The surface patch at issue here mixes two kinds of chemistry that rarely want the same partner. Acidic side chains sit close to greasy ones, with small hydroxyl-bearing residues scattered between them. A binder must offer positive charge or hydrogen bonds to the acids, yet lay nonpolar surface against the rest, all within a small area. The target is a Rieske 2Fe-2S domain-containing protein from the Terrabacteria group; domains of this family hold an iron-sulfur cluster using cysteine and histidine side chains. Every structure and every verdict below is computed by a model, and none is measured at the bench.

Target sequence: MSDAAIGRVDEIPVGEGRTFAVGGEQIAVFRKRDGTLRALGAVCPHRGGPLADGLTDDEAVVCPLHGRTYSLDSGAEVTGAGPGVCSHPVDVDDEGSIRLTVECP

The binder is a nanobody, a single antibody domain that makes its contacts mostly through three loops, CDR1, CDR2 and CDR3. Residues are numbered sequentially along each chain, not by an antibody scheme.

Starting binder sequence: EVQLQASGGGLVQAGGSLRLSCAASGSIVSIYRAAWYRQSPGKERELVAKSFDGKTTYADSVKGRFTISNDAAKNTVDLQMNSLKPEDTAVYYCNAKVVYGPGDDRPMAEVWGQGTQVTVSS

A model of the two together, with the target as the first chain:
């Protein structure tokens, strides 16, 4: 169902990320301290680390396995170590539901 | 532990230029966000310039006059300041967000330099 919400924003503690399955894709959704959301592909392209479990400071997330670091805004790897991940448009509606558009194939 | 060392401050006439430099040392890290702040007496510290994810942001009061740059290979952050005005007089602080190697419970950190005085005379 393309218009269905993928989950609830309160499933994500502020400053953390959670992985959602969206249309066969694994997507990490991060909740920033200002209430906005960011969504990246959930799997670190280096060796498959789970990005939703990474430490984040509202601008970047650090993959917990080998420290690859990705911009929450663009998905780019910001230390120059390798390829980035997809960034997906995401928002929260007035009822607290997460709405996401899968951007990359 | 990583440390930031700022240099390049000093006294300069209005209309002049200075280049501030900030170097990371003490630990091997990668800088993923670089910034310069400044603070005048009696005022709060304000952002002057920021570089993150290939994008730069400047305070309105310095746009077109200041340029931030960083060299990831050398772990340095520079601020080129042109067309300086007396209003630019402040202590300038470099700031960086860094990542450490794997296995650290806190693999990222925000680090501050001790500041360098810039004084612009009329």

On the target, the acids are D57, E59 and D73, and the greasy surface includes L55, A60, V62 and V78. T69, S71, S74 and T79 supply the hydroxyls. In the starting model, binder residues R33 (CDR1), K50 (CDR2) and K97 (CDR3) all form salt bridges with target E59, and K97 also reaches D57. Binder Y32 hydrogen-bonds to D57 and lies against A60, T69 and V78. F52 and D53 in CDR2 meet the region around S71, while V99, P107 and M108 in CDR3 cover L55, V62 and their neighbors.

**Design 1: I28->N/R33->S/P107->G**

This design edits the starting binder at three places: I28->N and R33->S in CDR1, and P107->G in CDR3. Together they are predicted to be beneficial. I28 has no lasting contact with the target, and neither does N28. At position 33, a salt bridge with E59 gives way to a hydrogen bond from the smaller, uncharged serine. G107 loses most of the proline's contact with L55, but the neighboring binder residue R106 now rests against V62, H66 and G67. One plausible reading is that E59 can spare R33's charge because K50 and K97 still supply theirs. The three edits arrive together, so none can claim the gain. All three are carried forward in the new best design so far.

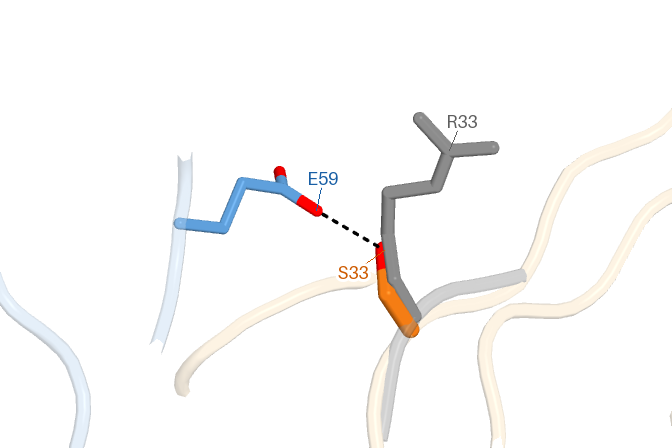
R33->S in the binder, with the old side chain in gray, the new one in orange and target residue E59 in blue. Throughout, dashed lines are the polar contacts of just the one model drawn; the text goes by what most predictions agree on, which may be fewer bonds.

**Design 2: F52->S/D53->E/M108->S**

Here the edits are F52->S and D53->E in CDR2, with M108->S in CDR3. Computed binding goes down by a large margin, and the model no longer places the binder with confidence, so the new side chains have no contacts worth reading. What is at stake is clear from the old ones. F52 lies against E59 and S71; D53 hydrogen-bonds to S71 and S74 and also touches V78; M108 covers L55, T56, D57, A60 and V62. Two of the edits swap large nonpolar side chains for a small polar one, which probably removes much of the greasy contact. The share owed to each edit remains unknown, and the best design so far stays as it was.

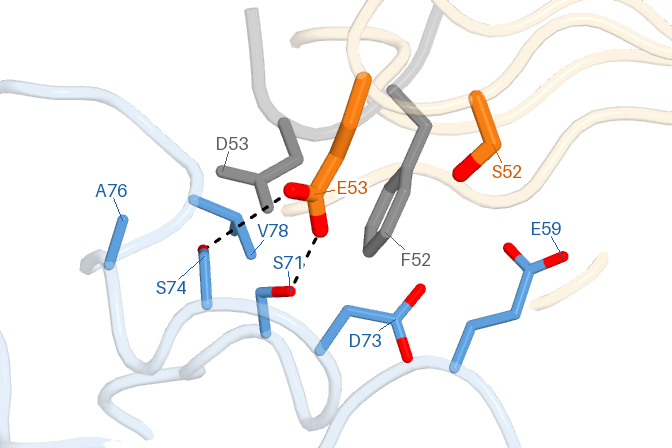
F52->S and D53->E in the binder, near target residues E59, S71, S74 and V78.

**Design 3: Y32->L**

A single CDR1 edit, Y32->L, is predicted to be strongly deleterious. Tyrosine does two jobs in the best design so far: it hydrogen-bonds to D57, and its ring lies against D57, A60, T69 and V78. Leucine keeps the contacts with A60, T69 and V78 but cannot hydrogen-bond through its side chain, so D57 loses that partner. Some CDR3 contacts go too, including V99 with V62 and R106 with H66. The likely lesson is that nonpolar contact alone does not replace tyrosine beside an acid. Y32 is retained.

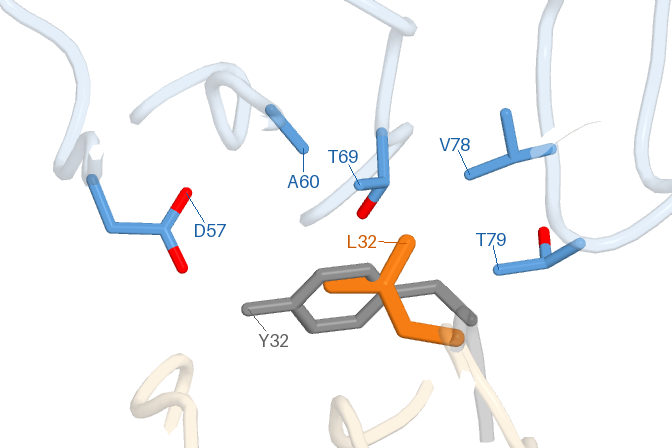
Y32->L in the binder, facing target residues D57, A60, T69 and V78.

**Design 4: G107->S**

This design makes one CDR3 edit, G107->S, and by the score it is about level with the best design so far. Both glycine and serine make only marginal contact with L55. Around them, the changes point in both directions: G103 gains a backbone-to-backbone hydrogen bond with G67, while V99 loses V62 and R106 loses H66. With so little contact from the side chain itself, a neutral prediction is unsurprising. Glycine stays at 107, and the serine is not carried forward.

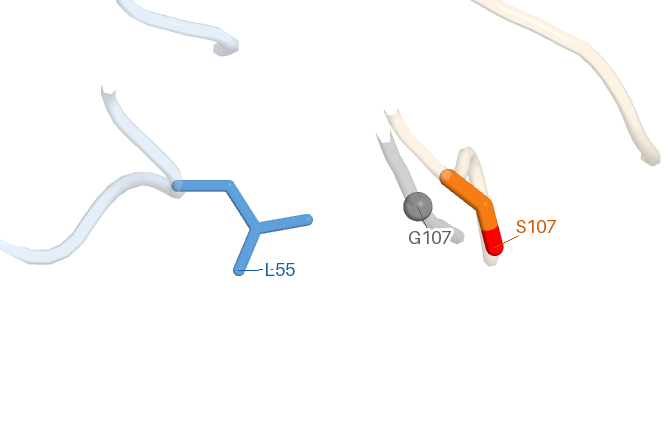
G107->S in the binder, beside target residue L55.

**Design 5: R106->L**

The edit R106->L, also in CDR3, scores above the best design so far. Arginine at this position lies against V62, H66 and G67. Leucine keeps V62 and G67, gives up H66 and picks up P64. M108 loses its contact with A60, a small cost elsewhere. Since V62 and P64 are nonpolar and the arginine has no salt bridge here, an uncharged, greasy side chain probably suits the spot better. As the only edit made, R106->L can take the credit for this predicted gain. L106 joins N28, S33 and G107 in the new best design so far.

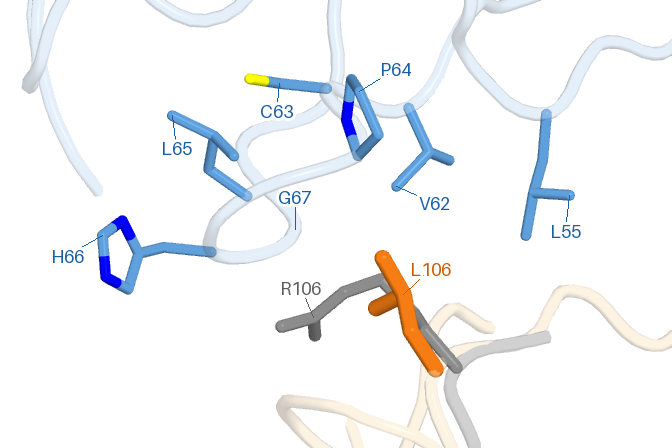
R106->L in the binder, against target residues V62, P64, H66 and G67.

**Design 6: S33->R/F52->H/M108->G**

Three loops change at once: S33->R in CDR1, F52->H in CDR2 and M108->G in CDR3. The result is far inferior by the score, and again the model gives no trustworthy placement of the binder. Before the edits, S33 hydrogen-bonds to E59, F52 lies against E59 and S71, and M108 spans L55, T56, D57 and V62. Glycine has no side chain with which to cover that last group, so the loss of M108 may contribute. R33 is the starting residue, and it was accommodated there alongside F52 and M108. The trio cannot be separated, however, and the best design so far is unchanged.

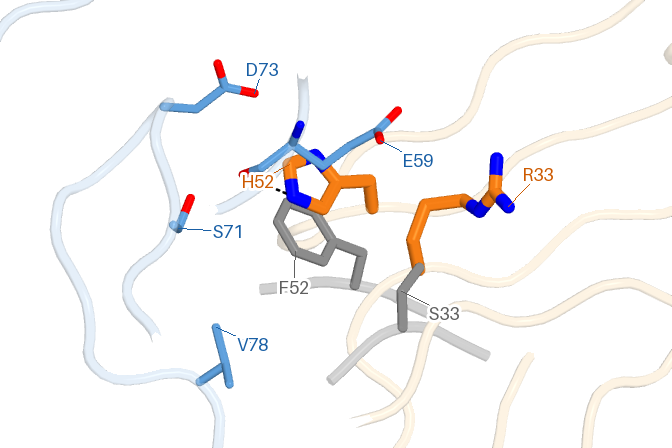
S33->R and F52->H in the binder, near target residues E59, S71, D73 and V78.

**Design 7: F52->Y**

Adding a single hydroxyl to the CDR2 ring, F52->Y is predicted to be deleterious. On paper the contacts look richer. The tyrosine side chain hydrogen-bonds to the backbone of E59 and to S71, and it still lies against E59. K97 gains contact with E59, and M108 with A60. The contacts therefore do not explain the drop. One possibility is that the added polar group costs more to bury than its new hydrogen bonds repay. F52 remains in the best design so far.

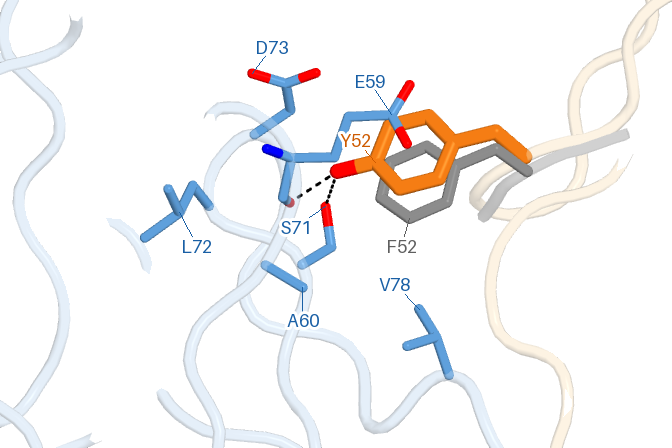
F52->Y in the binder, with target residues E59 and S71 nearby.

**Design 8: K97->M**

This design replaces a charged CDR3 side chain with a neutral one, K97->M, and computed binding goes down steeply. K97 forms salt bridges with both D57 and E59. M97 has only fleeting contact with either acid, and L106 loses its hold on V62 as well. Methionine is long and flexible like lysine but carries no charge, so the missing positive charge between two acids is the likeliest cause. K97 stays.

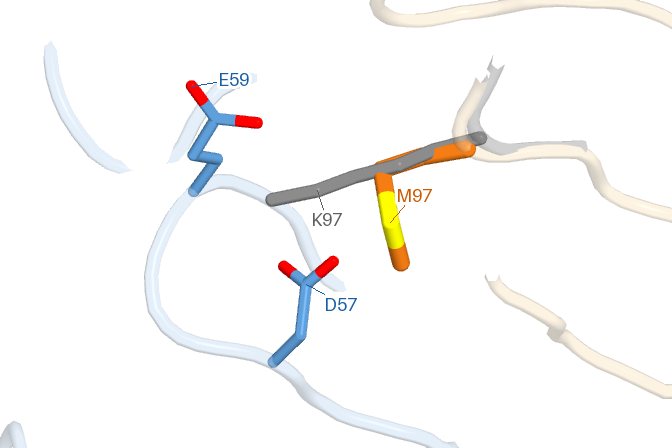
K97->M in the binder, between target residues D57 and E59.

**Design 9: K50->S/K97->R/L106->Y**

The edits are K50->S in CDR2, with K97->R and L106->Y in CDR3. Together they score below the best design so far. R97 preserves the salt bridges with D57 and E59. Y106 keeps V62, P64 and G67, adds H66, and hydrogen-bonds through its side chain to the H66 backbone. The visible loss is at position 50, where lysine's salt bridge with E59 disappears and serine finds no steady partner. That missing charge may account for the decline, though the design does not isolate it. None of the three edits is kept.

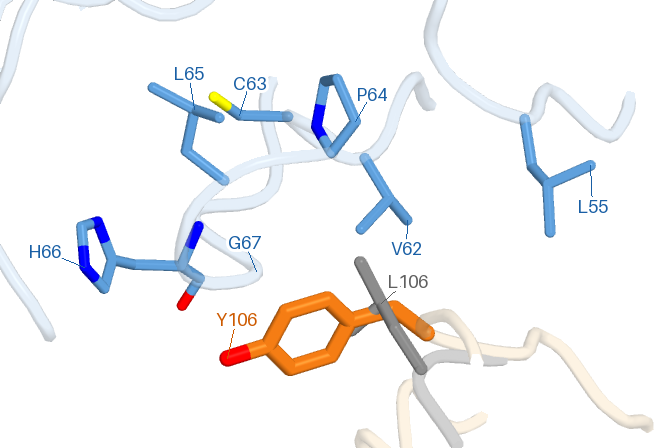
L106->Y in the binder, against target residues V62, P64, H66 and G67.

**Design 10: F52->R**

With F52->R, CDR2 gains a positive charge near the acids, and the design is inferior by the score. R52 forms salt bridges with E59 and D73 and still lies against E59, but it gives up the contact with S71. Its neighbor D53 loses V78. E59 already has K50 and K97 as partners, so another charge may add little while the aromatic surface is lost. F52 is retained.

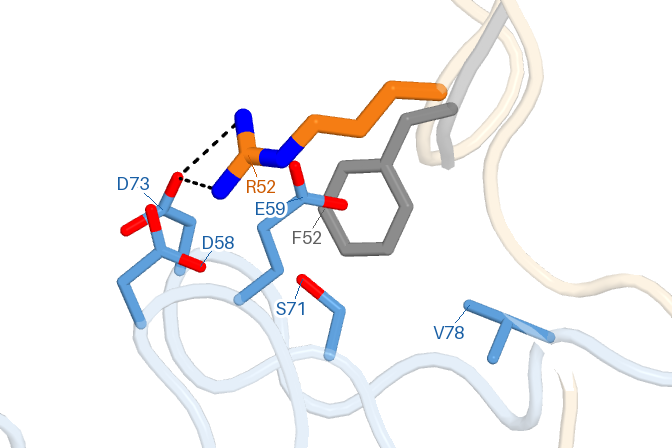
F52->R in the binder, near target residues E59, S71 and D73.

**Design 11: Y32->R/S33->N/F52->W**

Two CDR1 edits, Y32->R and S33->N, accompany F52->W in CDR2. The combination is predicted to be strongly deleterious. R32 forms salt bridges with D57 and E59 but leaves A60, T69 and V78, the nonpolar side of tyrosine's role. N33 still hydrogen-bonds to E59, and W52 keeps E59 and S71 while adding V78. Meanwhile K50 loses its salt bridge with E59, perhaps because the new arginine competes for the same acid. No single edit can be blamed, and the best design so far stands.

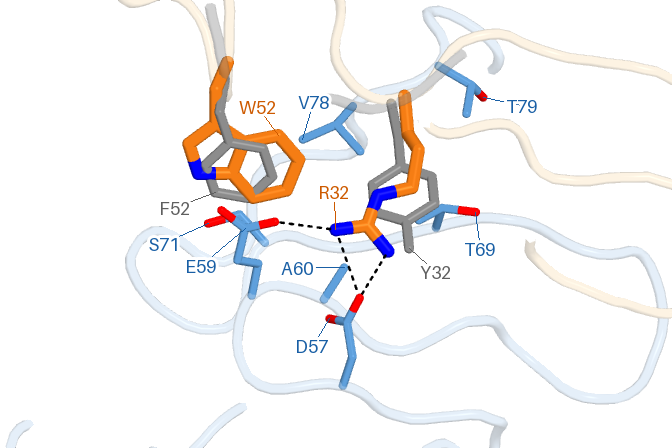
Y32->R and F52->W in the binder, near target residues D57, E59, S71 and V78.

**Design 12: Y32->H/L106->F/G107->T**

This design combines Y32->H in CDR1 with L106->F and G107->T in CDR3, and it falls far below the best design so far. H32 keeps the hydrogen bond to D57 and contact with T69 and V78, but loses A60. F106 stays against G67 and meets H66, yet leaves V62 and P64. T107, like glycine, makes only slight contact with L55. K97 also loses its salt bridge with D57, and S30 its contact with T79. Weaker nonpolar coverage and a lost charge pair both fit the drop, but their shares cannot be told apart. All three edits are dropped.

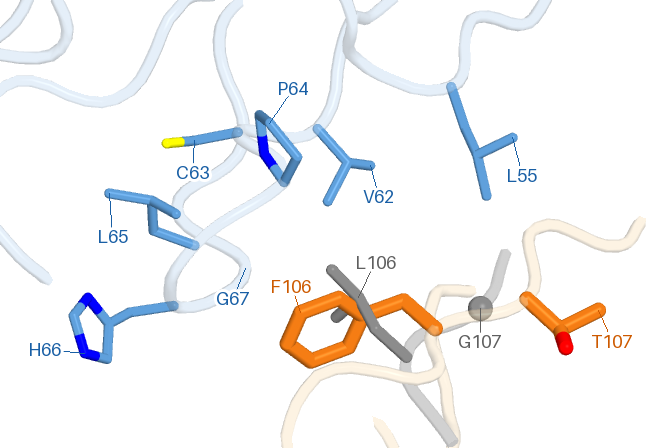
L106->F and G107->T in the binder, near target residues L55, V62, P64 and H66.

**Design 13: S30->Y/L106->A/M108->V**

The edits S30->Y in CDR1, with L106->A and M108->V in CDR3, send computed binding down by a large margin. Y30 keeps T79 and adds V78. In CDR3, A106 retains only faint contact with H66 and G67, and V108 holds V62 but leaves L55, T56 and D57. The whole binder also shifts on the target, with Y32 and D53 losing contacts. Smaller side chains at 106 and 108 probably leave nonpolar surface uncovered, although the shift blurs any finer account. The best design so far does not change.

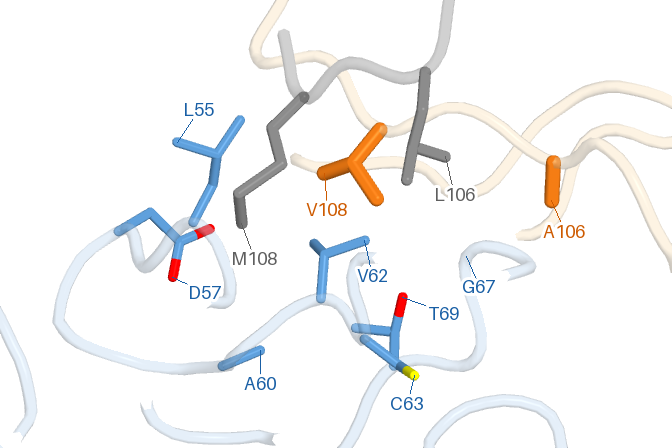
L106->A and M108->V in the binder, near target residues L55, D57, V62 and G67.

**Design 14: G107->S**

G107->S appears again, now with L106 beside it rather than R106. This time it is predicted to be deleterious. The serine itself makes the same marginal contact with L55 as glycine does. The difference lies next door, where L106 loses V62 and P64. The effect of this edit thus appears to depend on its neighbor, perhaps because L106 relies on that nonpolar contact. G107 is kept.

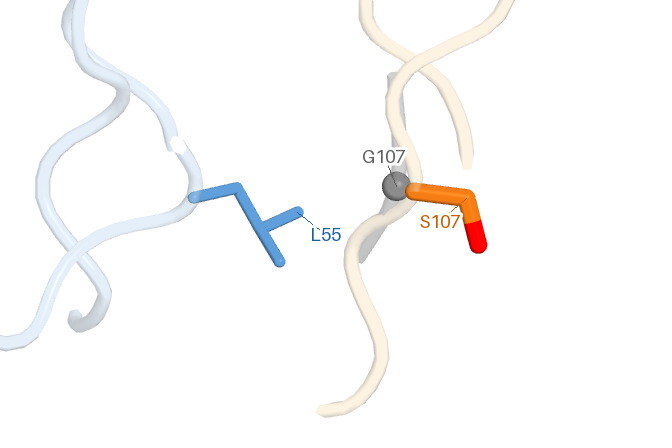
G107->S in the binder, beside target residue L55, with leucine at binder position 106.

**Design 15: M108->R**

In CDR3, M108->R scores below the best design so far. R108 gains a salt bridge with D57 and still lies against it, but the contacts with L55, T56 and V62 vanish. K97 already pairs with D57, so the extra charge probably does not repay the lost nonpolar coverage. M108 remains.

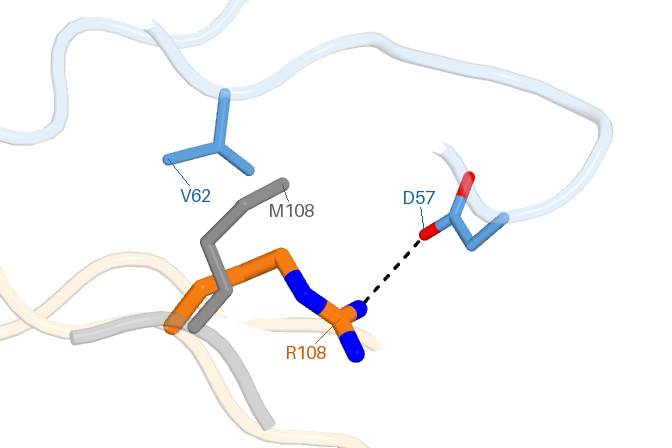
M108->R in the binder, with the old binder laid onto the new pose, near target residues D57 and V62.

**Design 16: S33->N/K97->R/L106->I**

S33->N in CDR1 joins K97->R and L106->I in CDR3, and the set is predicted to be deleterious. N33 still hydrogen-bonds to E59, and R97 still bridges D57 and E59. The change shows at 106, where isoleucine meets H66 and G67 but not V62 or P64. Isoleucine is as greasy as leucine but differently branched, so shape may matter here; the other two edits could still contribute. None is carried forward.

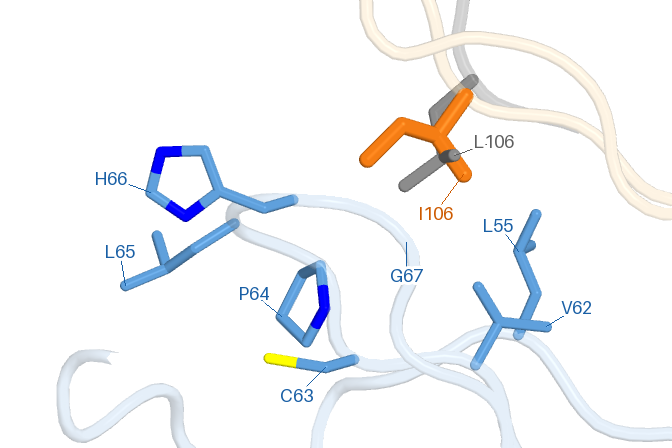
L106->I in the binder, near target residues V62, P64, H66 and G67.

**Design 17: I31->L/F52->H/L106->M**

The edits are I31->L in CDR1, F52->H in CDR2 and L106->M in CDR3, and together they are inferior by the score. L31 has the same faint contact with V78 and T79 as isoleucine. H52 keeps E59 but loses S71, and M106 keeps P64 and G67 but loses V62. K97 gives up its salt bridge with D57, though it gains other contact with E59. The lost charge pair is a reasonable suspect, but the edits are not separated. The best design so far is still the one from design 5.

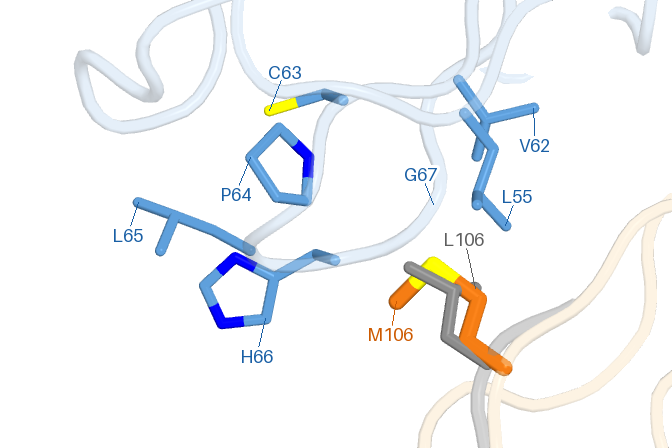
L106->M in the binder, near target residues V62, P64 and G67.

**The final design**

The overall best is therefore the starting binder with I28->N, R33->S, R106->L and P107->G. It is predicted to be far superior to the start, and the model is confident in its interface.

Final binder sequence: EVQLQASGGGLVQAGGSLRLSCAASGSNVSIYSAAWYRQSPGKERELVAKSFDGKTTYADSVKGRFTISNDAAKNTVDLQMNSLKPEDTAVYYCNAKVVYGPGDDLGMAEVWGQGTQVTVSS

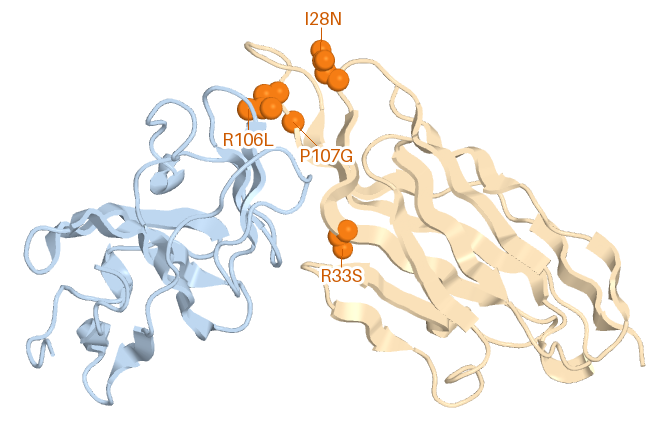
The whole final complex, with the target in pale blue, the binder in pale orange and the side chains that differ from the start as orange spheres.

**What this target wants from a binder**

The predictions favor a binder that answers the acids with a few well-placed partners and gives the remaining contacts to nonpolar surface. K97 is the clearest charged position: removing its charge alone is costly. Arginine preserves its salt bridges, but appears only in combinations that score lower. K50 also pairs with E59, and its loss coincides with a decline, though not in isolation. At 33, a small hydrogen-bonding serine serves in the best design, while the benefit of replacing arginine there remains tied to two other edits.

Position 32 favors tyrosine, which combines a hydrogen bond to D57 with broad contact. Leucine alone fails to match it, and arginine and histidine appear only in poorer combinations. Position 52 favors phenylalanine: tyrosine and arginine each score lower alone, even with new polar contacts. D53 links CDR2 to S71 and S74, but its one edit comes in a group, so its own importance is unsettled.

In CDR3, position 106 favors leucine against V62 and P64. Its gain over arginine is isolated; the poorer showings of tyrosine, phenylalanine, alanine, isoleucine and methionine are not. M108 offers long, nonpolar coverage that arginine does not replace, and smaller residues there occur only in much weaker combinations. Glycine at 107 is the safer choice beside L106, since serine is neutral next to arginine but unfavorable next to leucine.

What to avoid, then, is trading nonpolar contact for yet another charge near D57 and E59, or counting new hydrogen bonds as automatic gains.